Scientist: Which surface does this antibody Fv cover? The target is the KANL3/Tex30 alpha/beta hydrolase-like domain-containing protein from Synechococcales, possibly just one domain of it.

Target sequence: MGGRIASLLLDELHASTTVAAGVCLGYPFHPLGKPAQLRTHHLIDLSAPCLIFQGERDAMGRQDEVEVYSMSSAVTLQWIPDGDHSFSPRKRSGRTEEQNLCLAVQHVHSFLDSVCC

Starting design: VH: DVQLQESGPSLVKPSQTLSLTCSVTGDSISNKLLSWIRKFPGNRLEYMGYVSSTGYTAYNPSLKSRISITRDTSKNQYYLDLNSVTTEDTATYYCANPAGIYWGQGTLVTVSA VL: DIVLTQSPATLSVTPGNSVSLSCRASQSVKYYLHWYQQKSHESPRLLIKYIDELLSGIPSRFSGSGSGTDFTLSINSVETEDFGMYFCQQSDDGTRTFGGGTKLEIK

Predicted structure:
Amino acid sequence: MGGRIASLLLDELHASTTVAAGVCLGYPFHPLGKPAQLRTHHLIDLSAPCLIFQGERDAMGRQDEVEVYSMSSAVTLQWIPDGDHSFSPRKRSGRTEEQNLCLAVQHVHSFLDSVCC
Amino acid sequence: DVQLQESGPSLVKPSQTLSLTCSVTGDSISNKLLSWIRKFPGNRLEYMGYVSSTGYTAYNPSLKSRISITRDTSKNQYYLDLNSVTTEDTATYYCANPAGIYWGQGTLVTVSA
Amino acid sequence: DIVLTQSPATLSVTPGNSVSLSCRASQSVKYYLHWYQQKSHESPRLLIKYIDELLSGIPSRFSGSGSGTDFTLSINSVETEDFGMYFCQQSDDGTRTFGGGTKLEIK
Repeated sequence: MGGRIASLLLDELHASTTVAAGVCLGYPFHPLGKPAQLRTHHLIDLSAPCLIFQGERDAMGRQDEVEVYSMSSAVTLQWIPDGDHSFSPRKRSGRTEEQNLCLAVQHVHSFLDSVCC
Repeated sequence: DVQLQESGPSLVKPSQTLSLTCSVTGDSISNKLLSWIRKFPGNRLEYMGYVSSTGYTAYNPSLKSRISITRDTSKNQYYLDLNSVTTEDTATYYCANPAGIYWGQGTLVTVSA
Repeated sequence: DIVLTQSPATLSVTPGNSVSLSCRASQSVKYYLHWYQQKSHESPRLLIKYIDELLSGIPSRFSGSGSGTDFTLSINSVETEDFGMYFCQQSDDGTRTFGGGTKLEIK
């Protein structure tokens, strides 16, 4: 259930001039089934620090797709092990959704400290 | 320019462990993935597995009890270990990114007594 | 485990003619189907990703089609540089597999 709020607001927050630093939980790099329709052009020149948590198996941007995209150095990607768009891992991974969400929370704290320094 | 290069022994005896290194230049591997693929003498390709940036691995089930893929981000290297080899493991071994854009040149490993 | 069956195993063609190579999956791989070319003494080369997306630098005589379990690589007006091995590869859901390959050779 939790962990999706920032992903639903990403395009709105990205368009805002008041966003100094952003955290996104699951970025929709492309629509489902349309991997050529990239939503990355505004990430190329982004100057504000932006942390994206992305599931490795997220169908809107899997790790193997995203690793070759062009993005600003202000964008930091933190991959969620075996996670889908909800960060839910498969049973065979040995991980739980709660473990994946806890990983994200730990990294948010570190990211905010680096921006505020 | 991202470049991948395989290295390791070209000859391994049966029952030993085949160990290969993939060295990466031109980019950091800290947020990248890597796959190992091999080509048998009959020109068949086999996807062996990959390791993700978080250390998650996915292995070909036929190799699962024998294969280990690891990495060392401080050396910018990936490793393949294949245990208990037989002559059927004779192949050219490649490292590549899972997207299939960057490939090493391949290294032939012969398993022979 | 998802099995990809390529046919034919060998395809002999005169340059200038067109060919189609088949790949069938044992279960749906959605759109996660890719095509590679491998010539002698070279590393594999990605031609097409996600069924029909041609990579930059690949000639437009190559095209892909299909859905679900049934996929086709088409080469219009085969050129001599096109001879070699062709593999389909699926990347659905973690484990990845190659088809057995089709050898394209001069007739």

Colleague: It covers a patch of helix, strand and loop. On the target, one helix presents Gln63, Asp64, Glu65 and Glu67, a strand offers Trp79, and loops supply Pro35, Glu56, Arg62, Pro81 and Arg90. Numbering runs sequentially along each chain, without an antibody scheme. All the structures and binding changes here are computed predictions, not observations.

Scientist: What happens in the first round, with heavy-chain Asn31→Leu and light-chain Tyr31→Leu/Ser91→Tyr?

Colleague: The variant is predicted to bind much worse, and the model cannot place it reliably. Originally, light-chain Tyr31 rests on target Gly33 and Pro35, and Ser91 hydrogen-bonds to target Arg62, while heavy-chain Asn31 only grazes the surface. A tyrosine may crowd Arg62, but the mutations cannot be separated.

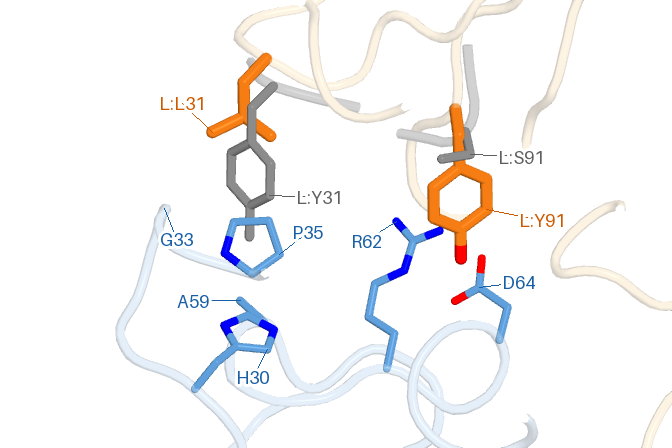
Light-chain Tyr31→Leu/Ser91→Tyr overlaid on the starting pose near target Pro35 and Arg62, with old side chains gray, new ones orange and target residues blue. Only one of the repeated predictions is pictured each time, with dashes for its possible hydrogen bonds; the text follows the consensus of the predictions, so the two can differ.

Scientist: And heavy-chain Thr54→Val/Tyr56→Phe with light-chain Tyr31→Phe?

Colleague: Predicted affinity decreases sharply, with no dependable pose. Each mutation removes a hydroxyl. Heavy-chain Thr54 normally hydrogen-bonds to target Glu56, and Tyr56 to target Arg90, so losing polar partners may matter even when shape is preserved.

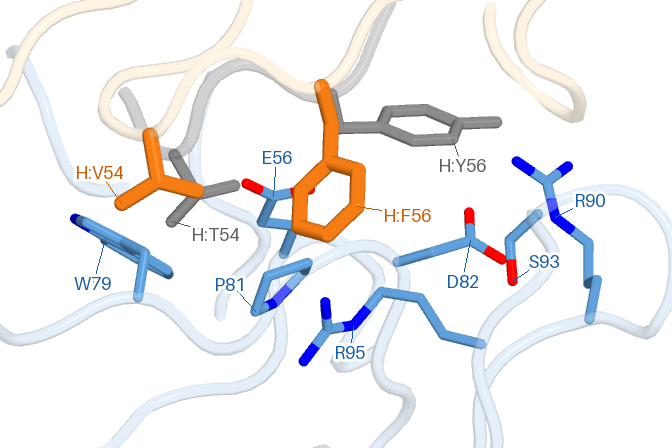
Heavy-chain Thr54→Val/Tyr56→Phe overlaid on the starting pose near target Glu56 and Arg90.

Scientist: How about heavy-chain Ser53→Tyr with light-chain Gly94→Lys?

Colleague: By the model, that is far less likely to bind, and its placement is uncertain. The tyrosine replaces a serine hydrogen-bonded to target Gln63 and may not fit. The lysine would put positive charge near target Arg90 and Arg92.

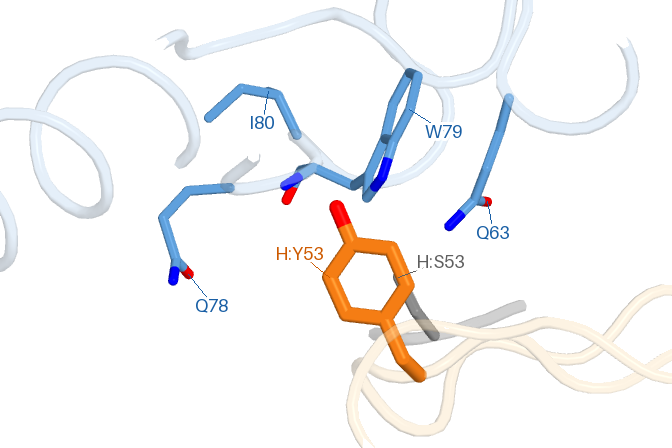
Heavy-chain Ser53→Tyr overlaid on the starting pose near target Gln63 and Trp79.

Scientist: What of heavy-chain Lys32→Ser/Leu33→Ile/Thr54→Met?

Colleague: The combination is computed to be strongly unfavorable, and no convincing pose emerges. It disturbs both CDR-H1 residues that hydrogen-bond to target Glu67, while methionine cannot reproduce the threonine's hydroxyl bond to target Glu56. The starting design remains the current lead.

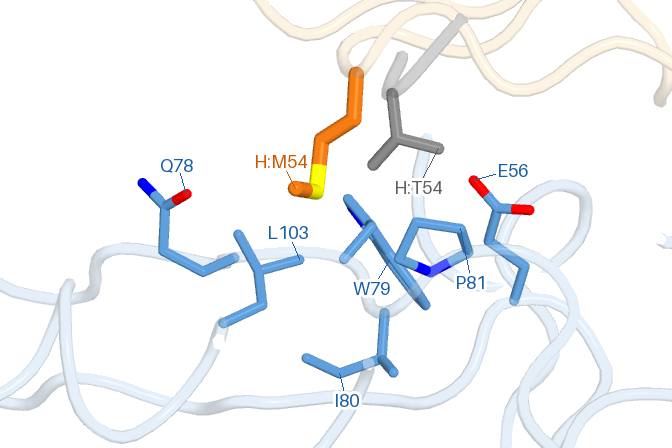
Heavy-chain Thr54→Met overlaid on the starting pose near target Glu56, Trp79 and Pro81.

Scientist: What does light-chain Gly94→Asp do, in CDR-L3?

Colleague: Predicted affinity increases, making this the current lead. Glycine only brushes target Arg90 and Arg92, whereas aspartate forms salt bridges with both. That charge pairing apparently outweighs light-chain Tyr50 losing contact with target Glu65.

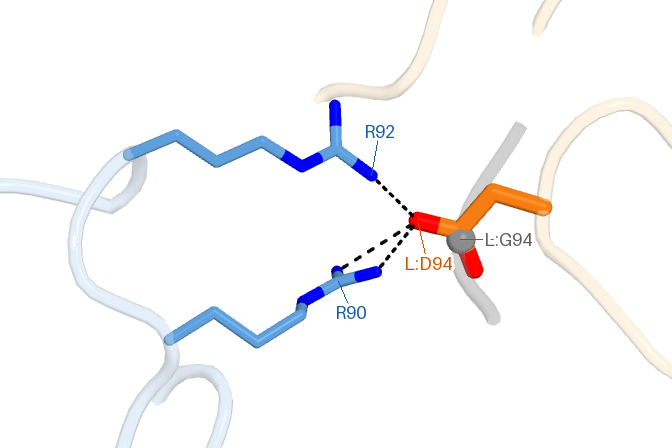
Light-chain Gly94→Asp beside target Arg90 and Arg92.

Scientist: From there, heavy-chain Tyr56→Leu with light-chain Glu53→Gln/Asp92→Glu?

Colleague: This is predicted to bind better, and all three mutations are kept. Heavy-chain Leu56 gives up the tyrosine's hydrogen bonds to target Arg90 and Arg92, but adds packing on target Pro81, a natural partner for a nonpolar side chain. Light-chain Gln53 settles against target Ala36, while position 92 remains marginal. No single mutation can take the credit.

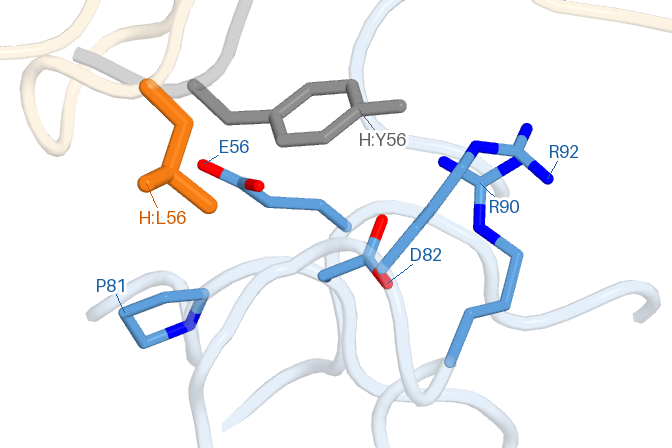
Heavy-chain Tyr56→Leu near target Pro81, Asp82, Arg90 and Arg92.

Scientist: And heavy-chain Ser53→Ile/Ala58→Phe, in CDR-H2?

Colleague: The pair is computed to be favorable and joins the current lead. Where serine offered a hydrogen bond to target Gln63, isoleucine makes one through its backbone and also lies against target Gln63 and Trp79. Phe58 only skims the target, so the added nonpolar packing at 53 is the likelier explanation, though it is not tested alone.

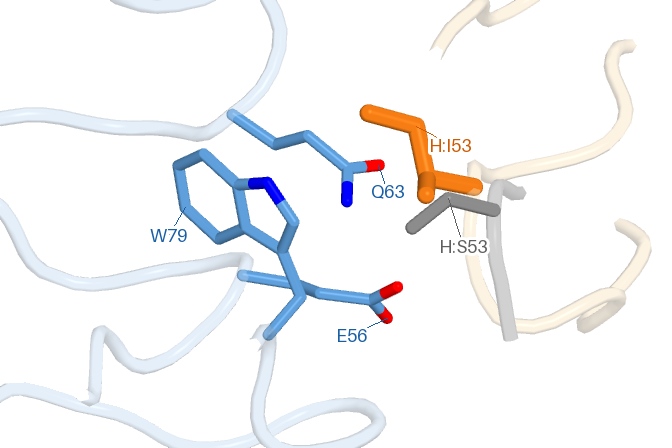
Heavy-chain Ser53→Ile near target Glu56, Gln63 and Trp79.

Scientist: What about light-chain Arg96→Lys?

Colleague: It is predicted to bind worse. Arginine forms a salt bridge with target Asp64 despite sitting near the positive target Arg62. Lysine keeps that like-charge neighbor but loses the bridge, and heavy-chain Asn97 loses its hydrogen bond to target Glu67. Arginine's reach and broad charged tip seem to matter.

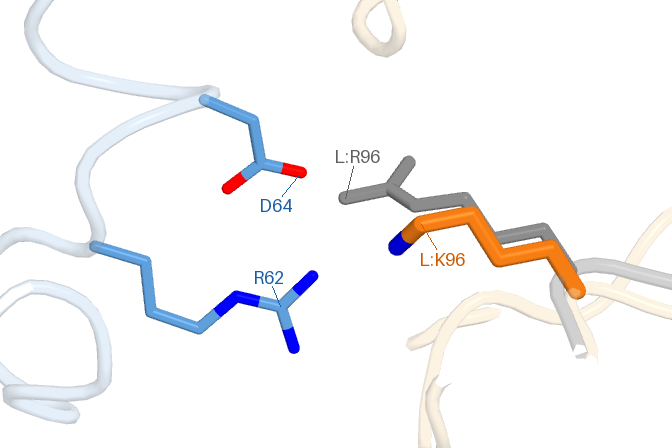
Light-chain Arg96→Lys near target Arg62 and Asp64.

Scientist: Next, heavy-chain Leu33→Ser/Leu56→Glu with light-chain Tyr32→Arg?

Colleague: Predicted affinity decreases steeply, and the model finds no trustworthy arrangement. Serine would shed the leucine's packing on the target helix. Heavy-chain Glu56 would face target Asp82, and light-chain Arg32 would face target Arg62, creating two possible repulsions.

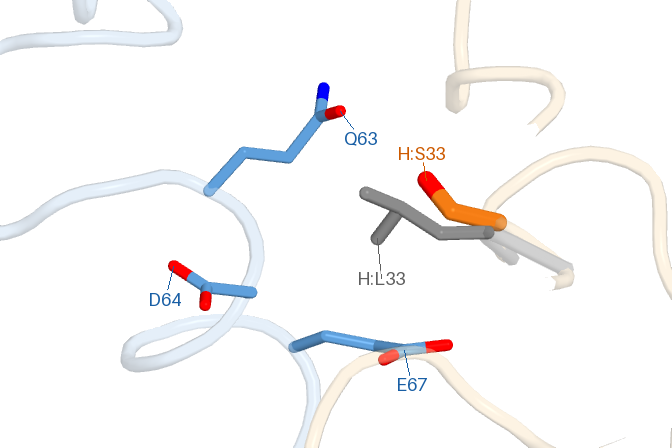
Heavy-chain Leu33→Ser overlaid on the current lead's pose near target Gln63, Asp64 and Glu67.

Scientist: Suppose light-chain Tyr32→Arg comes with heavy-chain Pro98→Leu?

Colleague: The model rates it less likely to bind than the current lead. In CDR-H3, leucine packs against target Asp64, which proline hardly reaches. Light-chain Arg32 lies against target Arg62 as the tyrosine does, but now brings like charges together, plausibly the larger effect.

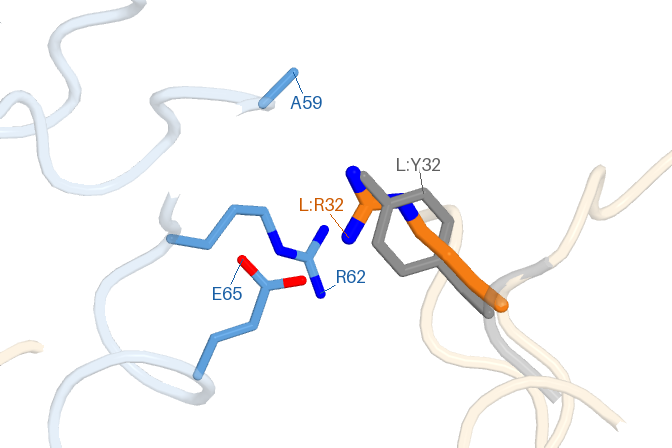
Light-chain Tyr32→Arg near target Ala59, Arg62 and Glu65.

Scientist: And heavy-chain Leu33→Gly/Pro98→Leu with light-chain Tyr50→His?

Colleague: That set is more likely to bind, by the model, and becomes the current lead. Heavy-chain Leu98 takes over the role of Leu33, packing on target Gln63, Asp64 and Glu67 and bonding to Glu67 through its backbone. Glycine may make room for this exchange. Heavy-chain Lys32 gains a hydrogen bond to the backbone of target Glu67, and Ile101 reaches target Val68. Light-chain His50 still covers target Pro35 and Glu65, without the tyrosine's hydrogen bond. The individual contributions remain unresolved.

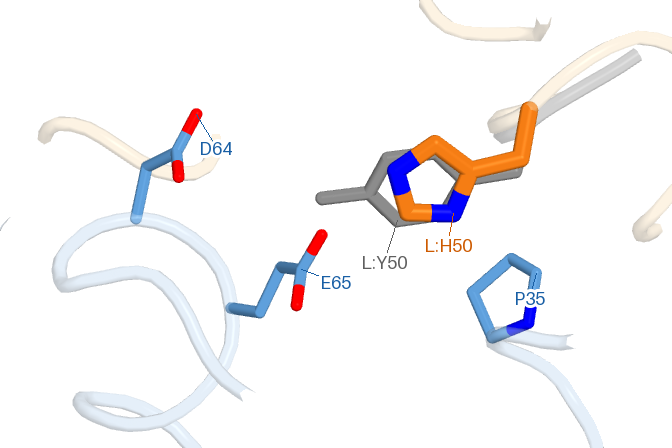
Light-chain Tyr50→His near target Pro35, Asp64 and Glu65.

Scientist: How does heavy-chain Gly33→Asn/Ser52→Thr with light-chain Arg96→His fare?

Colleague: It is computed to be unfavorable. Heavy-chain Asn33 adds a hydrogen bond to target Glu67, and Thr52 preserves the one to target Glu56. However, light-chain His96 loses the salt bridge to target Asp64, and heavy-chain Lys32 and Leu98 each lose a contact with Glu67. The new bond apparently does not compensate.

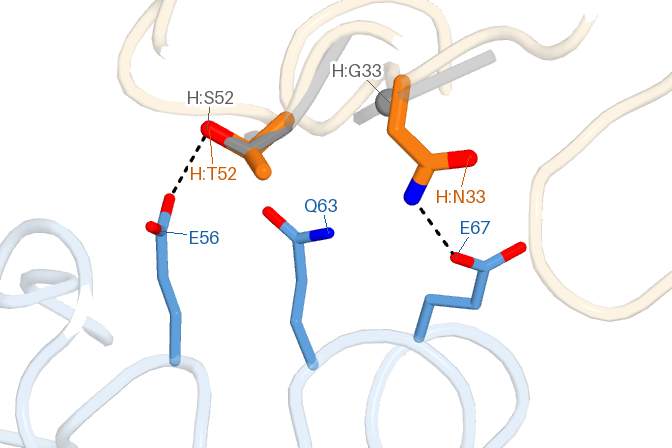
Heavy-chain Ser52→Thr/Gly33→Asn near target Glu56, Gln63 and Glu67.

Scientist: What about heavy-chain Gly33→Glu alone?

Colleague: The model predicts much worse binding. Glycine scarcely meets target Glu67, but glutamate sets a negative charge right beside it. Heavy-chain Lys32 and Leu98 both lose their hydrogen bonds to that residue, suggesting that repulsion or crowding unsettles the neighborhood.

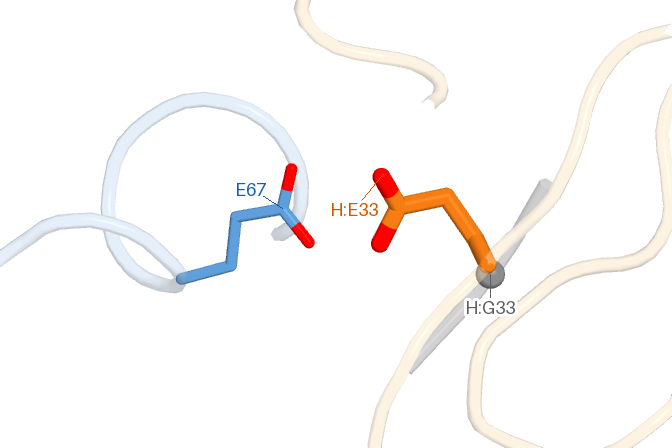
Heavy-chain Gly33→Glu beside target Glu67.

Scientist: And light-chain Asp94→Asn?

Colleague: Predicted affinity decreases. Asparagine is nearly the same size but neutral, and the salt bridges to target Arg90 and Arg92 give way to a glancing contact with Arg90. This points to charge as the reason aspartate suits the position.

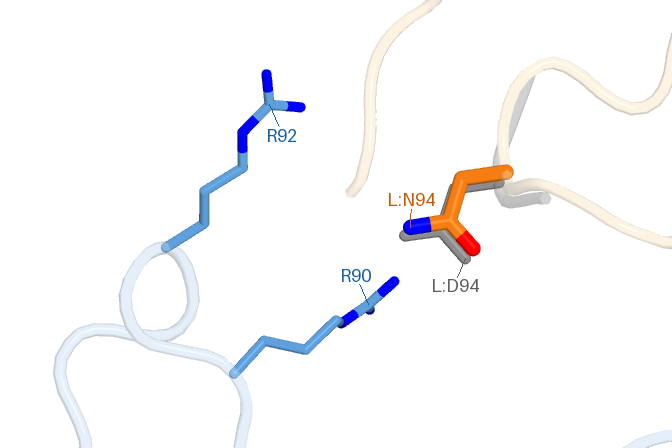
Light-chain Asp94→Asn beside target Arg90 and Arg92.

Scientist: What comes of heavy-chain Ile53→Lys/Thr54→His with light-chain Ser91→Asn?

Colleague: It is far less likely to bind, according to the model. Heavy-chain Lys53 loses the isoleucine's packing on target Trp79. His54 bonds to the backbone of Trp79, but heavy-chain positions 52, 53 and 54 all lose their hydrogen bonds to target Glu56. Light-chain Asn91 keeps its bonds to target Arg62 and adds one to target Asp64, so the damage probably lies in CDR-H2.

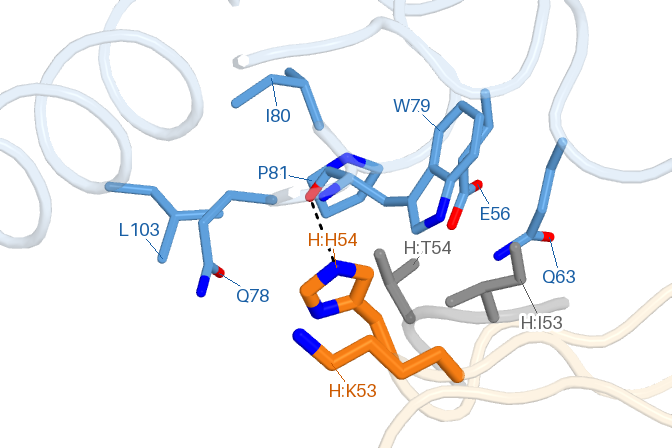
Heavy-chain Thr54→His/Ile53→Lys near target Glu56, Gln63, Trp79 and Pro81.

Scientist: And heavy-chain Ser52→Tyr/Phe58→Gln/Leu98→Arg?

Colleague: These are computed to be highly unfavorable, leaving no reliable pose. Tyrosine may be too bulky where serine bonds to target Glu56. Arginine might seem suited to the acidic target helix, but it replaces a well-packed leucine. Without modelled contacts, the cause stays uncertain.

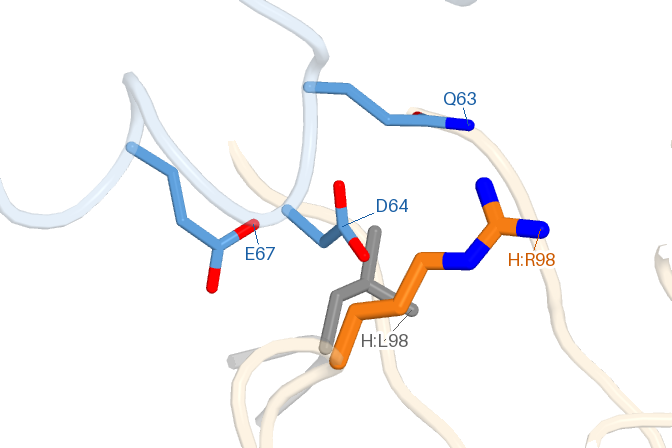
Heavy-chain Leu98→Arg overlaid on the current lead's pose near target Gln63, Asp64 and Glu67.

Scientist: Which design comes out best overall?

Colleague: The one from round eleven, which is predicted to bind far better than the start and has a confidently modelled interface. It carries heavy-chain Leu33→Gly/Ser53→Ile/Tyr56→Leu/Ala58→Phe/Pro98→Leu and light-chain Tyr50→His/Glu53→Gln/Asp92→Glu/Gly94→Asp.

Its sequence is: VH: DVQLQESGPSLVKPSQTLSLTCSVTGDSISNKGLSWIRKFPGNRLEYMGYVSITGLTFYNPSLKSRISITRDTSKNQYYLDLNSVTTEDTATYYCANLAGIYWGQGTLVTVSA VL: DIVLTQSPATLSVTPGNSVSLSCRASQSVKYYLHWYQQKSHESPRLLIKHIDQLLSGIPSRFSGSGSGTDFTLSINSVETEDFGMYFCQQSEDDTRTFGGGTKLEIK

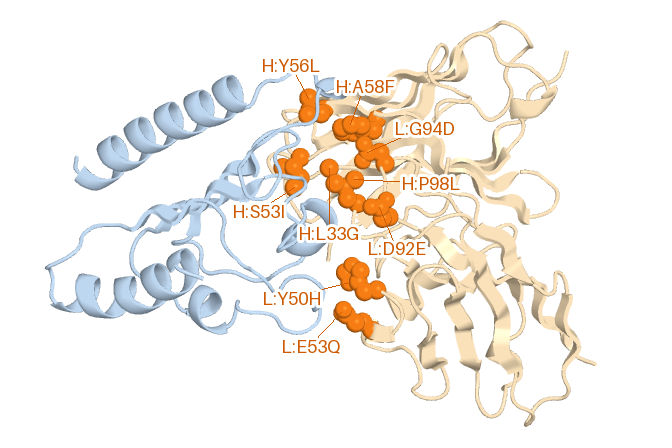
The final complex, with the target pale blue, the binder pale orange and side chains that differ from the start as orange spheres.

Scientist: So what does this target want from a binder?

Colleague: The predictions most clearly favor two charge pairings, both isolated by single mutations: light-chain Asp94 with target Arg90 and Arg92, and light-chain Arg96 with target Asp64.

Evidence from combined mutations favors small hydroxyl side chains at heavy-chain 52 and 54 for target Glu56, and aliphatic ones at 53 and 56 for target Trp79 and Pro81. It also favors heavy-chain Leu98 against the target helix, together with glycine at 33. The best design retains heavy-chain Lys32 at target Glu67, light-chain Tyr32 and Ser91 at target Arg62, and rings at light-chain 31 and 50 over target Pro35.

The predictions argue against an acid at heavy-chain 33 beside target Glu67 and, less directly, against positive charge at light-chain 32 or bulky residues that disrupt the hydrogen bonds around target Glu56.